The target was the arginine repressor: MLGKEIGKDQRQKRIQDIILRESVSTQAELVKLLAKEGVQVTQATVSRDINELRLVRVPIGKGRHRYALAQYGGDSDIEEQLARLFQSFVQDVDRGENILVIRTADGHASGVALLLDRWKRDDIVGTLAGEDTIMVVARSTHDGESLMEEFNALMLG

The starting design was a 70-residue minibinder: SKEEEGIAKLIDEIKNFIEQIKYLAKLIKELEAAKSPKKKKELKLLIKTSILDLMDDAEAIKEQIEKMAQ

Predicted complex (target, then binder):
């Protein structure tokens, strides 16, 4: 039954996984991304799924938005979401003093960096993401050591 | 037929549009009743999202009508 018949629950899980991995701004983009994974649905169906999942469009700068779970604006379990992304897309973590370098599957760095920024850690000064690499600036070398341990734990689950 | 399939798709798109308007109305009622600043903030973001999604839904309806007019 490869890719031919998936239920609403499985389709909605795929939608949630996609918006965690990618910056998806419109329903049409989501339809296209689902099609790439072999899930053919109408925009009306996606619209209903967004409603049922209570997804939100959050600003990401320059007048742009991305879909996210509503919990990003409240008491979400950000560590659980980070662990899913780390286990799915993070390939390596390394550190030099207070700078950590995270390597991801191509195209996935921005999604991981967004969640790191929303974690709101005092020991993280900031992040910069390319296509497959994230630079994380820790406040101190000691904080970098602690963050390295935490990132390794996220990868292992 | 091809014409029947286009009409069925348009009807479904219109049904979805109506459903999303009802959802927006529900969110507005929830915002009026909400007392927590955290819940109000979440509802405002959901409402803004619903408005943007309605604009996308309306565009889908327009595109389907234009296809059927050709």
């Amino acid at each position: 039954m490869l890719g031919k018949e998936i239920g609403k629950d499985q389709r909605q899980k795929r939608i949630q996984d996609i918006i965690l991995r990618e910056s998806v701004s419109t329903q049409a983009e989501l339809v296209k991304l689902l099609a790439k994974e072999g899930v053919q649905v109408t925009q009306a169906t996606v619209s209903r799924d967004i409603n049922e999942l209570r997804l939100v469009r959050v600003p990401i700068g320059k007048g742009r938005h991305r879909y996210a779970l509503a919990q990003y604006g409240g008491d979400s379990d950000i560590e659980e979401q980070l662990a899913r992304l780390f286990q799915s897309f993070v390939q390596d973590v390394d550190r030099g003093e207070n700078i950590l370098v995270i390597r991801t599957a191509d195209g996935h760095a921005s999604g991981v960096a967004l969640l790191l920024d929303r974690w709101k850690r005092d020991d993280i000064v900031g992040t910069l993401a390319g296509e497959d690499t994230i630079m994380v600036v820790a406040r101190s070398t000691h904080d970098g050591e602690s963050l390295m341990e935490e990132f390794n734990a996220l990868m292992l689950g | 037929s091809k014409e029947e399939e286009g009409i069925a798709k348009l009807i479904d798109e219109i049904k979805n549009f109506i459903e999303q308007i009802k959802y927006l109305a529900k969110l507005i009622k929830e915002l009026e009743a909400a007392k927590s600043p955290k819940k109000k903030k979440e509802l405002k973001l959901l409402i803004k999202t619903s408005i943007l999604d309605l604009m996308d839904d309306a565009e889908a309806i327009k595109e389907q009508i234009e296809k059927m007019a050709q």

The site joined a helical surface of the target (Q27, Q43, A44, S47, R48 and N51) to the loop residue R54 and to strands bearing V56, R57 and Y67. The binder's first helix lay against the helical surface, and its second reached across to the strands. Binding was never measured; all structures and outcomes described here came from a structure prediction model.

The first mutant changed L to E at position 46, in the binder's second helix, and in our computational screen it was predicted to weaken binding greatly. The leucine had rested against target R54 and V56. The glutamate, in a different pose, met target S47 and formed a salt bridge with R48, which apparently did not make up for the original fit.

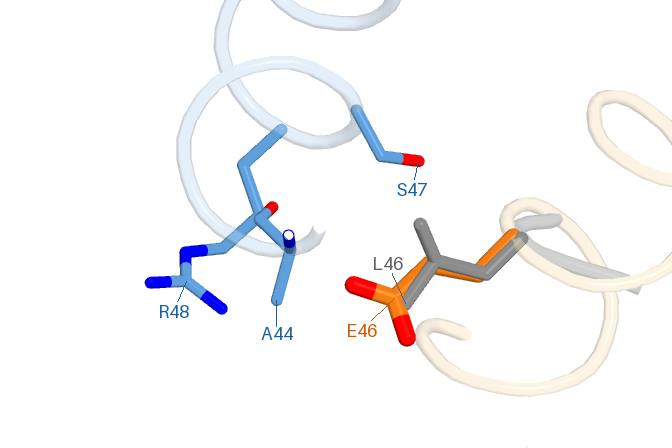
L to E at position 46 near target A44, S47 and R48, with the old binder laid onto the new pose, the old side chain gray, the new one orange and target residues blue. Only one of the repeated predictions is pictured each time, with dashes for its possible hydrogen bonds; the discussion ignores those that don't recur across predictions.

With L to E at position 27, in the first helix, the predicted affinity fell. The leucine had only grazed target R54, and the glutamate, in a changed pose, only grazed target S47. Such slight contacts did not explain the loss.

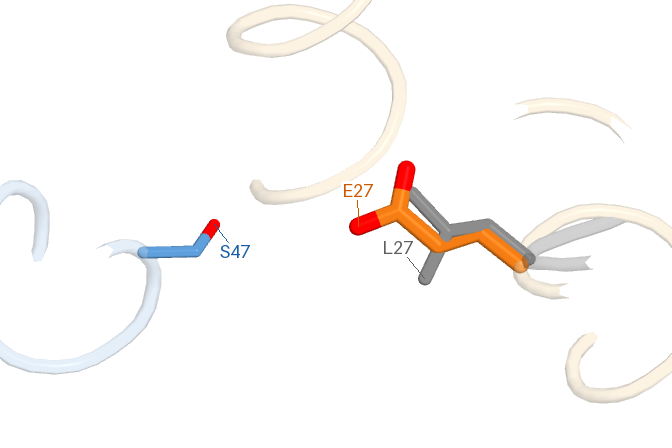
L to E at position 27 near target S47, with the old binder laid onto the new pose.

Carrying L to D at position 45, the binder was expected to fall far behind the best design so far, still the starting sequence. The leucine had leaned on target V56 from the second helix, whereas the mutant could not be placed reliably. A short, charged side chain was probably a poor partner for valine.

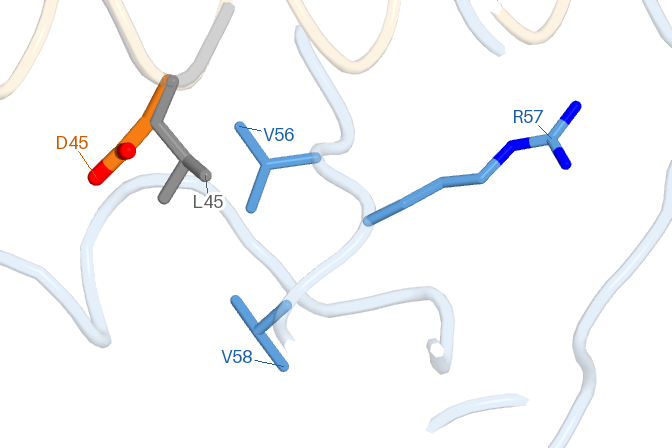
L to D at position 45, laid onto the earlier pose beside target V56, R57 and V58.

Changing Y to T at position 23, in the first helix, was predicted to leave binding about the same. Threonine kept the tyrosine's contact with target N51 and added a hydrogen bond to it. As the pose shifted, gains that included hydrogen bonds from binder Q20 to target Q27 and S47 may have offset losses at binder D12 and N16.

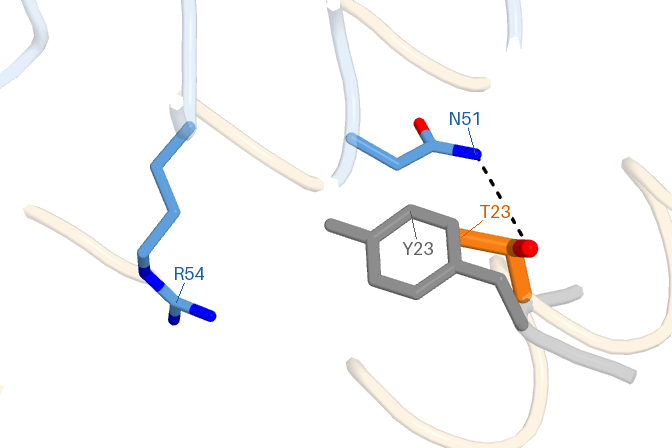
Y to T at position 23, with target N51 and R54.

With Y to E at the same position, the computed affinity dropped. Glutamate still lay against target N51, but binder Q20 lost its hydrogen bond to that residue. A charged group, costly to strip of water, may have suited this spot less well than a neutral one.

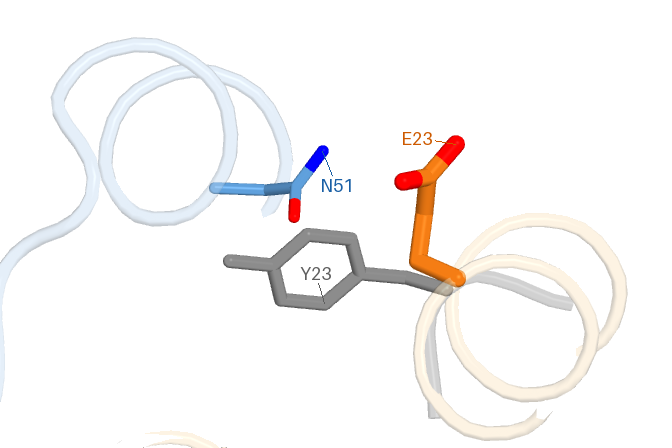
Y to E at position 23 near target N51, overlaid in the new pose.

A binder with E to N at position 19 was expected to track the best design so far closely. The shorter, neutral asparagine gave up a salt bridge from the first helix to target R48 and found no lasting partner. That bridge was perhaps worth little, or was offset by gains such as a hydrogen bond from binder Q20 to target S47.

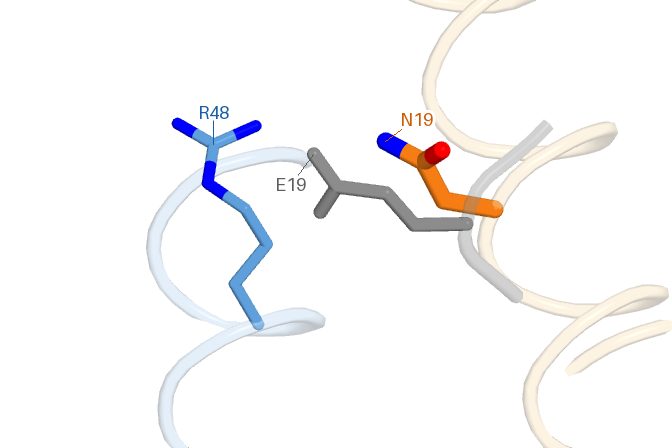
E to N at position 19, with target R48.

In the screen, D to W at position 53 was predicted to weaken binding severely. From the second helix, the aspartate had hydrogen-bonded to target Q27 and Y67 and paired with the charge of R57. No dependable pose emerged with tryptophan, whose bulky, uncharged ring presumably could not serve this polar cluster.

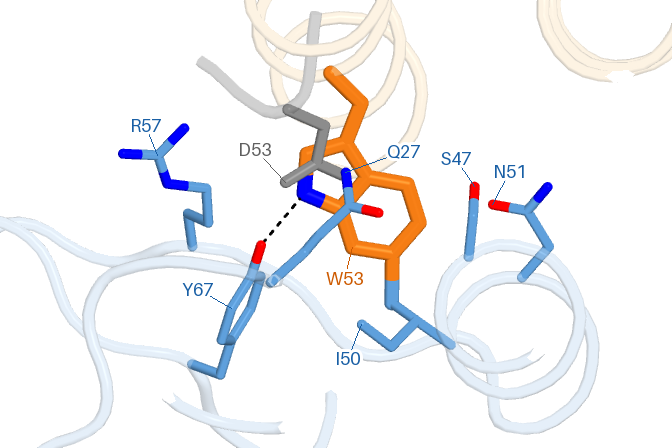
D to W at position 53 among target residues including Q27, R57 and Y67.

With N to Y at position 16, in the first helix, the modelled affinity declined. The asparagine had touched target A44 and R48 and hydrogen-bonded to S47. Tyrosine lost the R48 contact but added a hydrogen bond to target Q27. Binder D56 meanwhile parted from target Q27 and Q43, and binder D12 from R48, suggesting that the ring fitted at their expense.

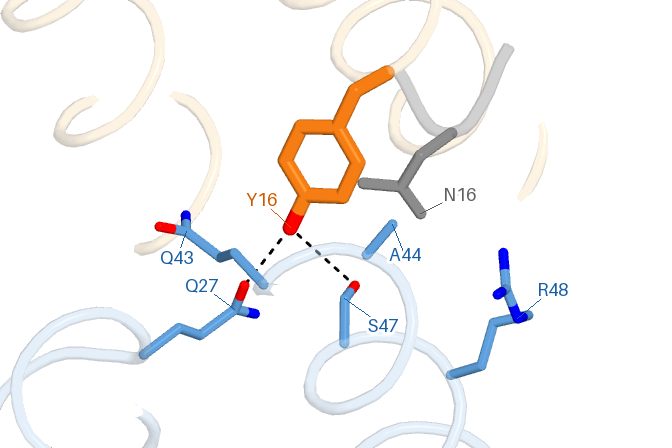
N to Y at position 16, with target Q27, Q43, A44, S47 and R48.

The mutant with K to E at position 38 was expected to keep pace with the best design so far. On the second helix, the lysine had brushed target D75, and the glutamate brushed S76. The position seemed too peripheral for a charge reversal to matter.

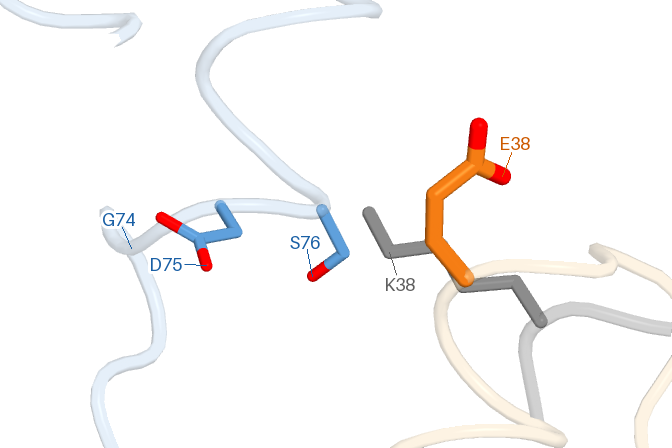
K to E at position 38, with target G74, D75 and S76.

Changing E to T at position 42, a turn further along, was predicted to leave binding essentially unchanged. Both side chains made only glancing contact with target A70, and binder N16 lost its contact with target R48 at no evident cost.

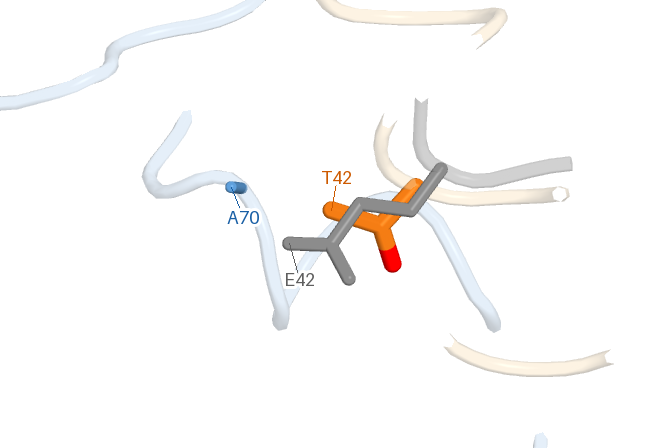
E to T at position 42, with target A70.

With I to L at position 7, the predicted affinity stayed about where it was. Neither side chain, early in the first helix, engaged the target consistently.

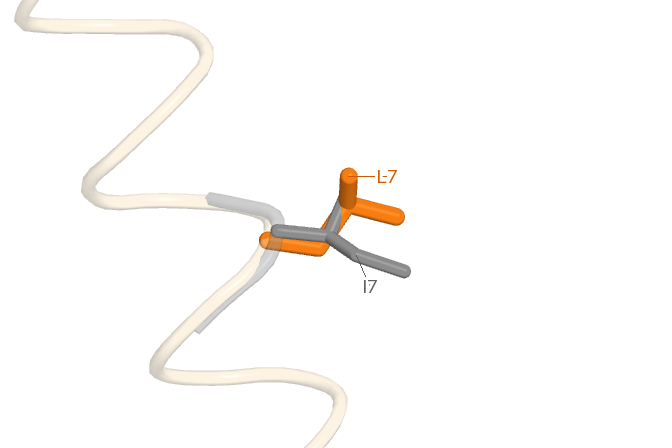
I to L at position 7, overlaid in the new pose, with no target residue near enough to draw.

As long as it included T to V at position 49, the binder was expected to trail the best design so far by a wide margin. This second-helix threonine had nestled against target V56 and R57 and hydrogen-bonded to the R57 backbone. The mutant had no trustworthy placement. Since valine has nearly the same shape, with a methyl for the hydroxyl, the lost hydrogen bond was the likely cause.

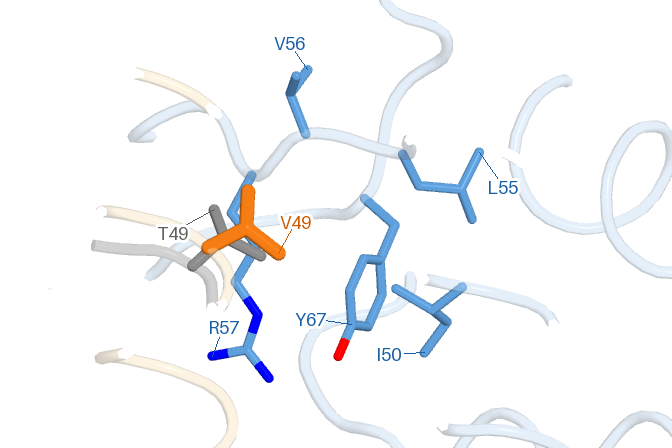
T to V at position 49, with target I50, L55, V56, R57 and Y67.

The screen predicted that D to Q at position 56, also in the second helix, would weaken binding sharply. The aspartate had contacted target Q27 and Q43 and formed a salt bridge with target R57. Glutamine lay against target T26 and offered R57 only a hydrogen bond, while binder D57 lost its bond to target S47. The arginine appeared to need a negative partner here.

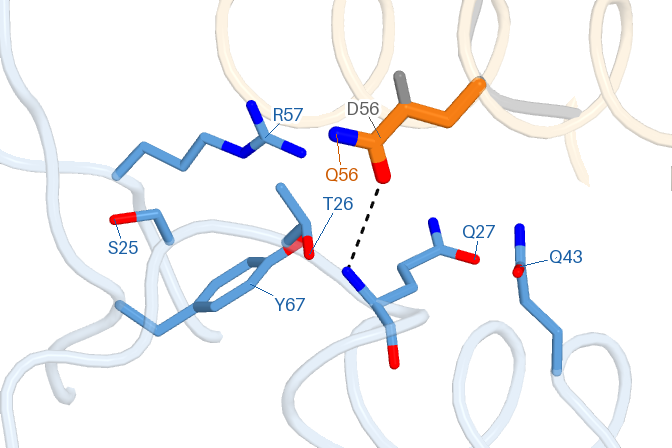
D to Q at position 56 near target T26, Q27, Q43 and R57, overlaid in the new pose.

With L to Q at position 46, the computed affinity fell. Glutamine scarcely reached target R54 and V56, where leucine had sat snugly. Together with the larger loss for glutamate, this suggested a preference for a nonpolar side chain.

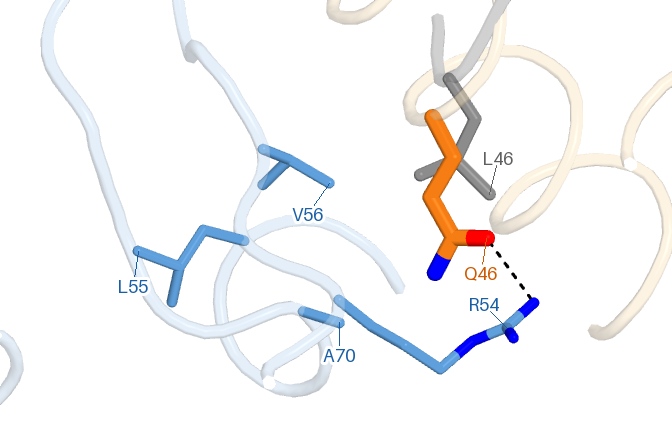
L to Q at position 46, with target R54, L55, V56 and A70.

Given D to Q at position 57, the binder was expected to outbind the best design so far. The aspartate, on the second helix, had hydrogen-bonded to target S47, and glutamine bonded to both S47 and Q27. Binder Q20 also gained a bond to S47, although binder D12 and N16 let go of target R48. A longer side chain that both donates and accepts hydrogen bonds probably bridged this polar patch better. The replacement was carried forward.

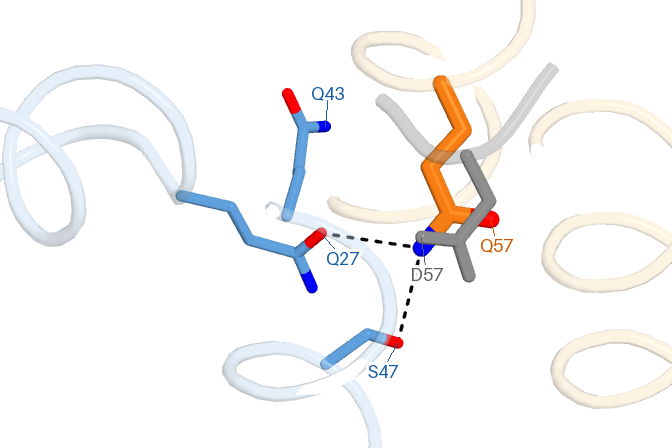
D to Q at position 57, with target Q27, Q43 and S47.

On that background, Y to I at position 23 was predicted to strengthen binding. Tyrosine had touched target N51 and hydrogen-bonded to its backbone, whereas isoleucine fitted against target S47, R48 and N51. The pose shifted: binder N16 traded its hydrogen bond to target S47 for one to the A44 backbone, and binder E19 settled against A44. A compact nonpolar side chain may have seated the helix better, although threonine and glutamate had been tried only without binder Q57. This replacement was also kept.

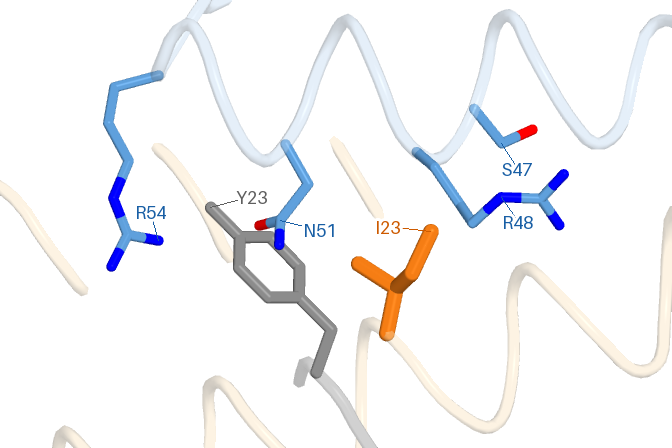
Y to I at position 23, with target S47, R48, N51 and R54.

With E to I at position 30 added to those two replacements, the modelled affinity decreased. The glutamate had formed a salt bridge with target R54, while isoleucine found no stable contact. Binder N16 and E19 lost their newly gained contacts as the pose moved, so the bridge may have helped hold the first helix in place.

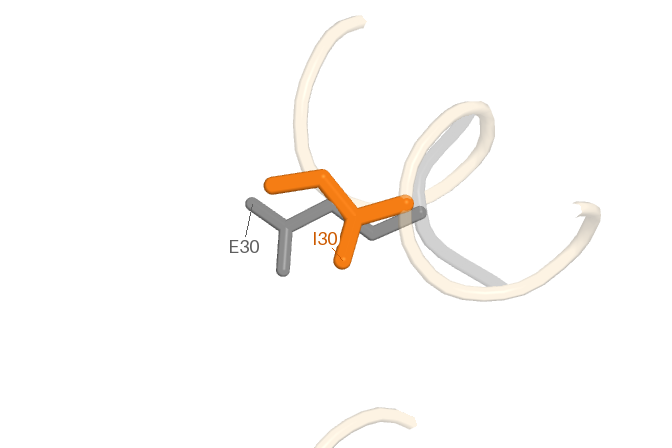
E to I at position 30, overlaid in the new pose, with no target residue near enough to draw.

A binder bearing D to N at position 53 was expected to bind far more weakly than the best design so far. Asparagine still hydrogen-bonded to target Q27 and Y67, but the salt bridge with target R57 became a hydrogen bond and the pose shifted. Because the two side chains are nearly equal in size, the result pointed to the negative charge, which tryptophan had also removed.

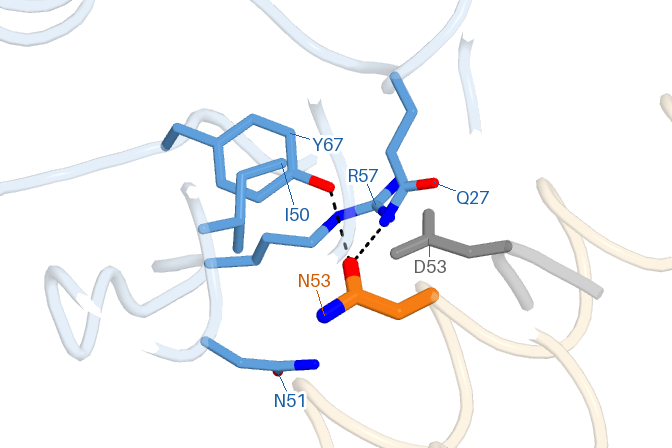
D to N at position 53, with target Q27, I50, N51, R57 and Y67.

The best design overall combined D to Q at position 57 with Y to I at position 23, and was predicted to bind far better than the start, with a confidently modelled interface.

Its sequence was: SKEEEGIAKLIDEIKNFIEQIKILAKLIKELEAAKSPKKKKELKLLIKTSILDLMDQAEAIKEQIEKMAQ

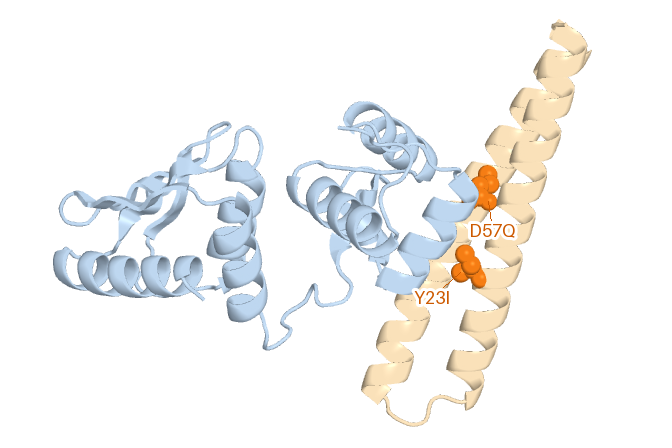
The final complex, with the target pale blue, the binder pale orange and the replaced side chains I23 and Q57 as orange spheres.

For this target, the predictions favored a second helix built around target V56 and R57. That meant aspartates at binder positions 53 and 56 for the arginine's charge, a threonine hydroxyl at 49 for its backbone, and leucines at 45 and 46 near the valine. They also favored a long, neutral amide at binder position 57 facing target Q27, a compact nonpolar residue at 23 against the target helix, and an acid at 30 opposite target R54. Binder positions 7, 19, 38 and 42 tolerated the replacements tried. The changes to avoid were removing the charge at 30, 53 or 56, losing the hydroxyl at 49, making 45 or 46 polar, and placing glutamate at 23 or 27 or tyrosine at 16.